Reshaping a nanobody against a 4-fold beta flower domain protein

The nanobody covered a patch of beta strands and neighboring loops on a 4-fold beta flower domain-containing protein from Candidatus Competibacteraceae. Aromatic residues and leucines lined the strands, with several arginines among and around them. All structures here were modeled, so every effect on binding is a prediction rather than a measurement.

Target: MTLGGFGVAGDEQNGSACIPVFKWTGAYAGFFQSDSLYDRFGRYLGWREADGRVWKHDGSLLGRVMAEHYLARDQRALPERRTPQVPPVPASPPLPSPPRPHPIPWMGCRDPLEDLLRMPALGELIGRWHSPSESLTFSEAGDFQWAAADATGMASGRWELRGQELWLHWEGVEEPERRYWIIEFTGDSLLLRWLREAGRSLPFRLQREHLPSPLPPDVADESQTA

Starting nanobody: DVQLVESGGGLVQPGGSLRLSCVASGFTLSDSWTGWVRQAPGKGLEWVSYISNEGFIDYADSVEGRFAISRDNAKNTLYLQMNRLKPEDTAVYYCAKEYGNPPLNPYGDKIIAGQGTQVTVSS

Here is the predicted structure of the unmutated complex.
């Protein structure tokens, strides 16, 4: 079952209340609801533990709660792991909180929300993306091609980037209109979740294919290179 | 060939616990989406829990909070810890493997399952 839309705004109460979280710029970034961390649109980001440490959905350390409303990641902290948690479908977010004055930066730390909440620009999706089982190529013209890594199938269609959603309009397949929530984008890595009304939906990751240095276009004529 | 061999089923009283195991061969668990499906007497297949190749886990609403899926990649073995069992959990439990990334795969869901292990919850 897919959950969508916005719900009733929370207040400062514990069980139904939301605690706002801000970037170090003072901008509202999201909220805690109980021990779960969400962005301002209700996308699940991760969870906190009783000691104040906050973990990304993939089980990696995001940082630590500081001054109740901020996160800080110690840049020298060793990698730690937790069992990955499945991000739920988007929650109903509360009304956005107004911006706050900037905090004094925490020495030796960075604001982990600046990288985590990055969204791709349209041009940043263009190119070839892959997983162990498939590739997905987005063209500037608005087409995409999908291919199974084992060559058992190919499909294509049209793509759009609409805010935090990647829309694929598949040709000749079941459920041809598919919306994917962009959970995470780092430039070379794209974590998506199919926003499906019924059926299974787990996050999946695509990595940007690092193309070998191609021959210049005039080399394709073969008369130029040699 | 891909094979999945389930074990660990049995008879248990309501409120009891069981741990199911699934030994996989012919593929690497961490490269695939795998999980547990079950079939109660006279019913169709119902998914119970899934773990993606990335390690993300999901549960059916009816078992969330009571069941825990895990895997041991060194032993290529998938587990299902079942706690606070209820009579409604009585079923044959199958370990299942999916093709590719089902949310992106345009050709629908395809699964490979083992022979199953019986779980019976009764007083």

Numbering runs sequentially along each chain, not by an antibody scheme. Each candidate was made from the best design so far, called the parent, and compared with it. All substitutions were in the nanobody.

The first candidate carried G100->V and P103->D in CDR3. G100 grazed target S133, while P103 lay against target W194 and F204 and hydrogen-bonded through its backbone to R178 and Y180. Computed binding was about level, and the parent stayed. The valine reached target W146, and the aspartate added a bond to the target's L202 backbone. Binder N101 lost its bonds to target S131 and E134, perhaps offsetting those gains.

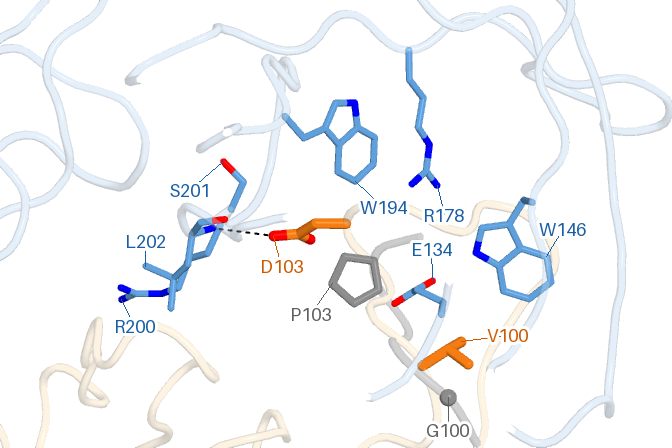
G100->V and P103->D near target W146, W194 and L202, with old side chains gray, new ones orange and target residues blue. In every panel, a dashed line is a polar contact in that particular model; the text goes by what most predictions agree on, which may be fewer bonds.

In CDR2, N53->I replaced a residue that only brushed target P132, and E54->A replaced one salt-bridged to target R205. The pair was predicted to impair binding severely. No reliable pose emerged. Losing the salt bridge is a plausible cause, though the isoleucine may have contributed.

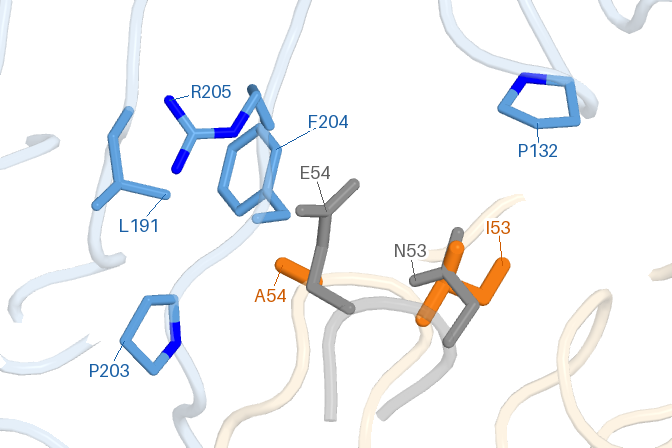
N53->I and E54->A laid onto the parent's pose, near target P132 and R205.

Next came Y107->W and D109->Y in CDR3. Y107 rested on target W146 and G153 and bonded to the M154 backbone, while D109 paired with target R200. Computed binding went down. The tryptophan kept the packing without the hydrogen bond, the new tyrosine bonded to target R196, and binder D61 took over the salt bridge. The bulkier rings may have fitted less well.

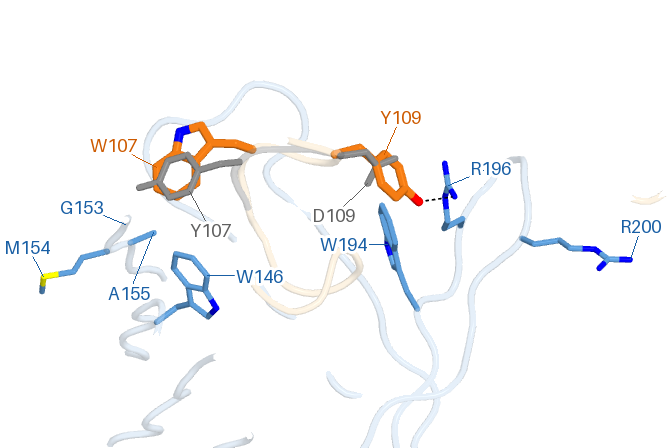
Y107->W and D109->Y with target W146, M154, R196 and R200.

E54->W replaced the partner of target R205, alongside P102->M at a CDR3 residue that skimmed target R178 and W194. This candidate was predicted to bind more weakly. Its placement was uncertain, but both candidates lacking E54 had now fared poorly, which suggests the charge pair mattered.

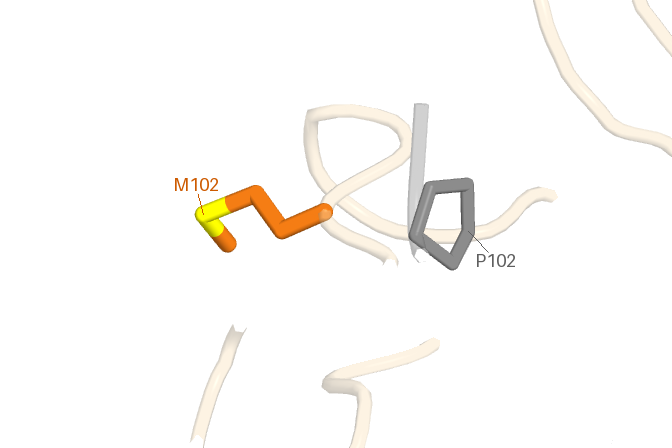
P102->M laid onto the parent's pose, with no target residue near enough to draw.

P103->L changed the proline lying on target W194 and F204, and D109->H changed the aspartate paired with target R200. Together they were predicted to improve binding, and this became the parent. The leucine kept the backbone bonds and also reached target L202. The histidine made no lasting contact, but binder D61 picked up R200, and binder W33 gained target F204. Broader hydrophobic packing with a replacement salt bridge may explain the gain.

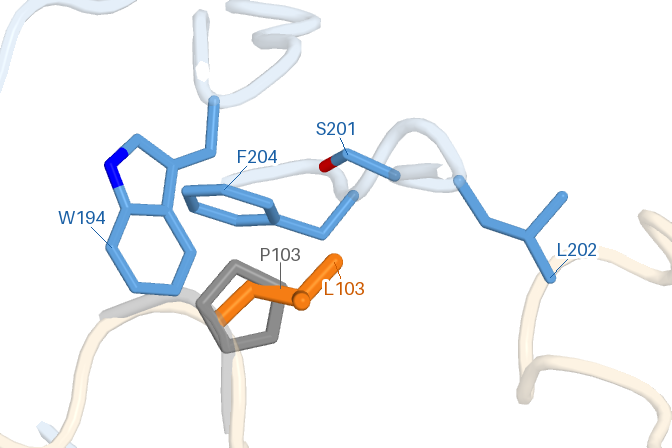
P103->L among target W194, S201, L202 and F204.

N101->Q and L104->F followed in CDR3. N101 touched target E134 and F204, and L104 sat among target E134, L136, W146, Y180 and F204. The substitutions were expected to hurt and were not kept. The pose shifted, putting the glutamine against target S133, E134 and W146, and the phenylalanine against W146, W170 and V173. Apparently this loop could not seat the larger ring where the leucine had been.

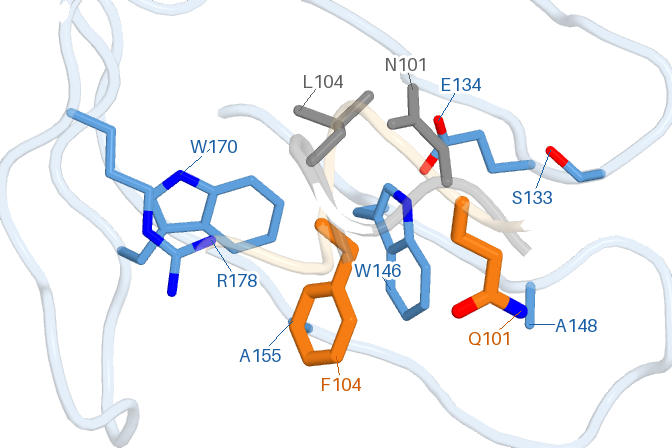
N101->Q and L104->F with target S133, E134, W146 and W170.

Another candidate combined L103->D and N105->D. L103 lay on target W194, L202 and F204, while N105 touched target W146 and made a backbone bond to R178. Computed binding went up, and both were carried forward. D103 bonded to the target's L202 backbone, D105 stayed on W146, and binder P106 gained a backbone bond to R178. Negative charge may suit this arginine-rich surface, although neither aspartate formed a salt bridge and neither was tested alone.

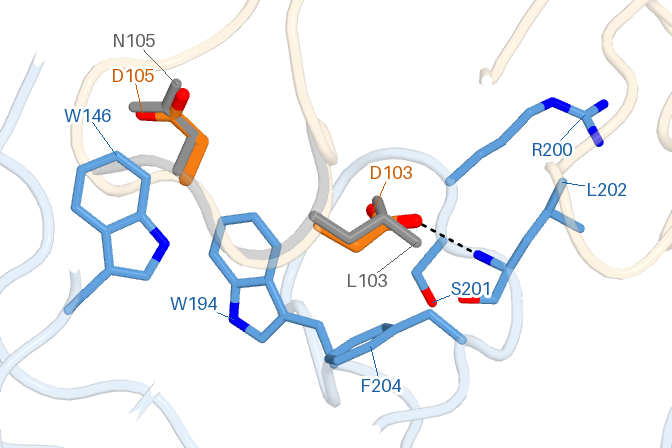
L103->D and N105->D with target W146, W194, L202 and F204.

D105->L and P106->S altered neighbors that both touched target W146, with the proline also contacting W170, V173 and R178. They were predicted to destabilize the complex. The leucine took over the proline's hydrophobic partners, the serine found no stable contact, and binder L104 lost target L136. Removing the rigid proline may have loosened the loop, though the lost charge could also matter.

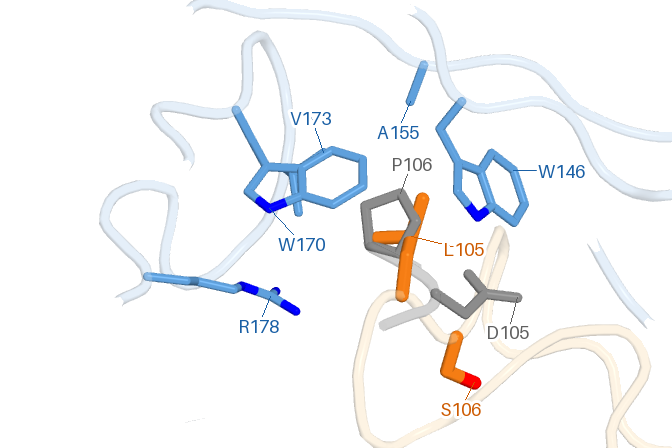
D105->L and P106->S beside target W146, W170 and V173.

D103->S was then paired with Y107->N. D103 touched target W194, S201 and F204 and bonded to Y180 and L202, while Y107 lay on target W146 and A155 and bonded to M154. Predicted binding was essentially unchanged, so the parent stayed. The serine preserved the hydrogen bonding, the asparagine disengaged, and binder F56 gained target Q85 and P87. Either the tyrosine contributed little or other changes compensated.

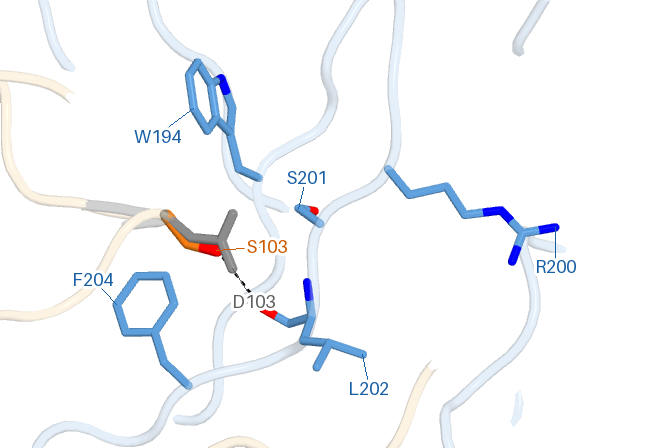
D103->S near target W194, S201, L202 and F204.

D58->R, at the end of CDR2, came with G100->D. D58 lay against target L202 and salt-bridged to R200, while G100 scarcely met target S133. Computed binding fell sharply, and no dependable pose was found. Placing an arginine opposite R200 probably caused repulsion, but the aspartate might also have strained CDR3.

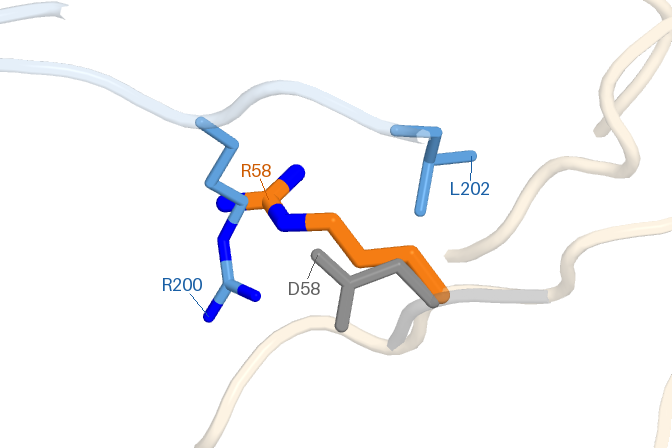
D58->R laid onto the parent's pose, beside target R200 and L202.

W33->Y in CDR1 was combined with N101->G. W33 covered target L202 and F204, and N101 touched target E134 and F204. This candidate was predicted to bind far more weakly. The tyrosine kept L202 and bonded to the target's P203 backbone, while the glycine merely grazed S133. Both positions lost F204, so poorer burial of that ring is a likely cause.

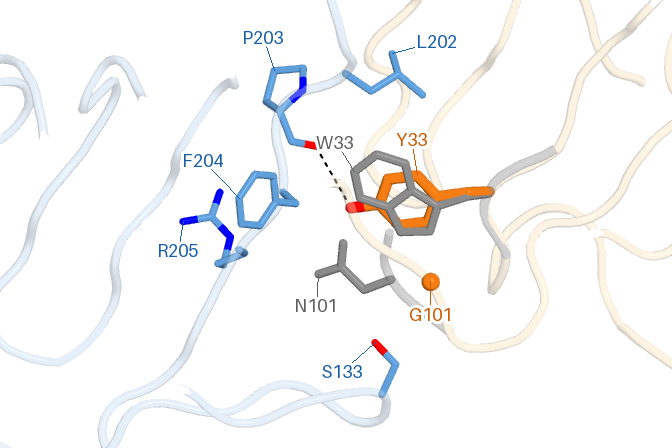
W33->Y and N101->G near target S133, L202, P203 and F204, with the parent laid onto the new pose.

N101->Q and L104->F were tried again, now in a parent carrying D103 and D105. N101 touched target E134 and F204, as did L104, which also met L136 and W146. The pair was predicted to stabilize the complex and was kept. The glutamine bonded to target E134 and the R205 backbone. The phenylalanine retained the leucine's partners and added target L168, W170, Y180 and L206, filling a largely hydrophobic pocket. Only positions 103 and 105 differed from the earlier attempt, so the aspartates presumably let the loop present these side chains differently.

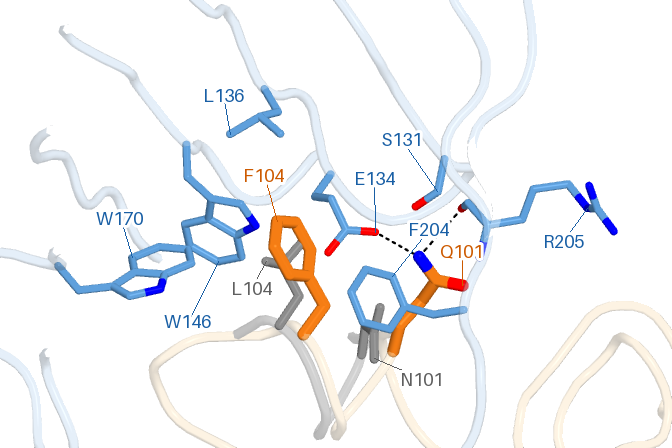
N101->Q and L104->F with target E134, L136, W146, W170, F204 and R205.

Q101->N and D105->N restored two starting residues. Q101 bonded to target E134 and R205, and D105 touched target W146. The reversal was expected to hurt. N101 kept target F204 but lost the hydrogen bonds, N105 stayed on W146, and binder F104 lost target L206. The shorter amide at 101 probably lacked reach, although the charge at 105 may have counted too.

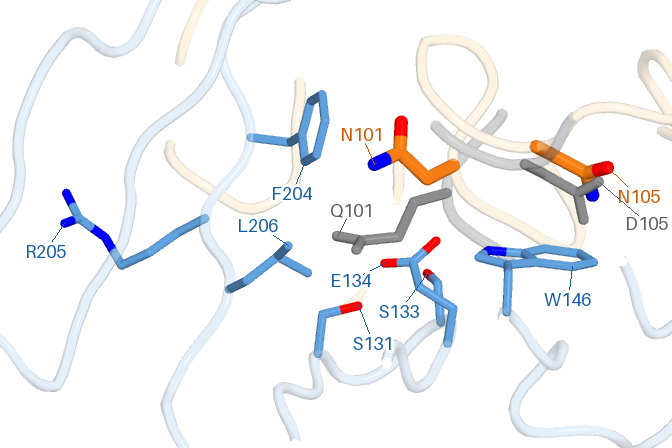
Q101->N and D105->N with target E134, W146, F204 and R205.

F56->E in CDR2 was paired with G100->S. F56 nestled against target H57, Q85, P87, L202 and P203, whereas G100 lightly touched target S133. The pair was predicted to impair binding greatly, and the model gave no trustworthy pose. A carboxylate would likely suit the ring's partly nonpolar site poorly, though the serine's effect was not separated.

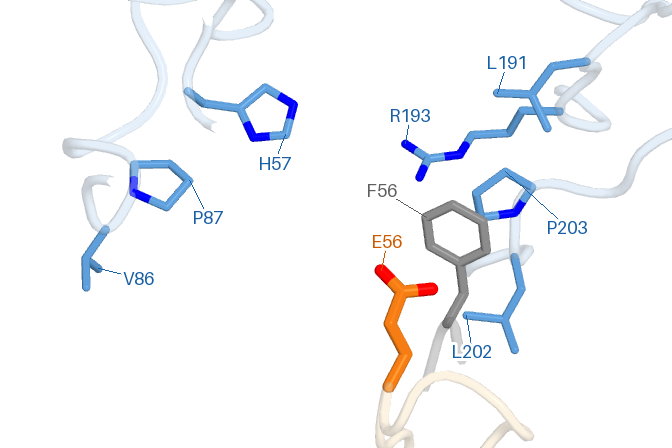
F56->E with target H57, P87, L202 and P203.

The best design came from the twelfth candidate and was predicted to bind far more tightly than the start, with a confidently modeled interface. It carried N101->Q, P103->D, L104->F, N105->D and D109->H, all in CDR3.

Final nanobody: DVQLVESGGGLVQPGGSLRLSCVASGFTLSDSWTGWVRQAPGKGLEWVSYISNEGFIDYADSVEGRFAISRDNAKNTLYLQMNRLKPEDTAVYYCAKEYGQPDFDPYGHKIIAGQGTQVTVSS

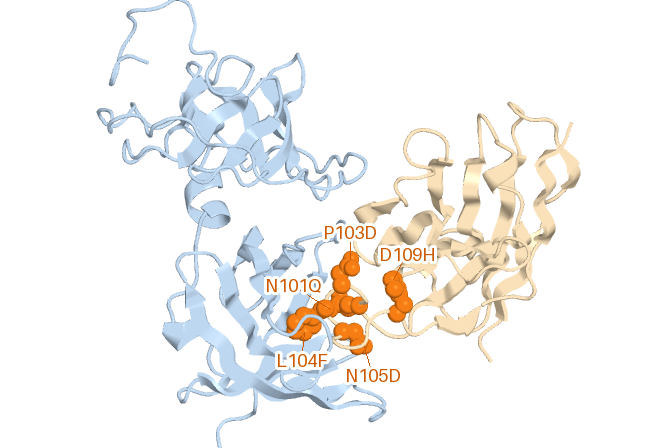
The whole final complex, with the target pale blue, the binder pale orange and side chains that differ from the start as orange spheres.

Because substitutions always came in pairs, preferences at single positions remain inferences. The predictions favored a phenylalanine at binder 104 in the pocket around target L136, W146, Y180 and F204, with a glutamine at 101 long enough to bond to target E134 and R205. That pair helped only once binder 103 and 105 were aspartates. They also favored keeping binder P106 against target W170, large aromatics at binder 33 and 56 around target L202 to F204, and acids at binder 54 and 58 facing target R205 and R200, with binder D61 and E64 also pairing with R200.

Binder 103 tolerated several side chains, and 107 and 109 could give up their contacts, though enlarging both was unfavorable. The changes to avoid, by these predictions, were removing or reversing the CDR2 acids, putting a charge at 56, and trimming the side chains that covered target F204.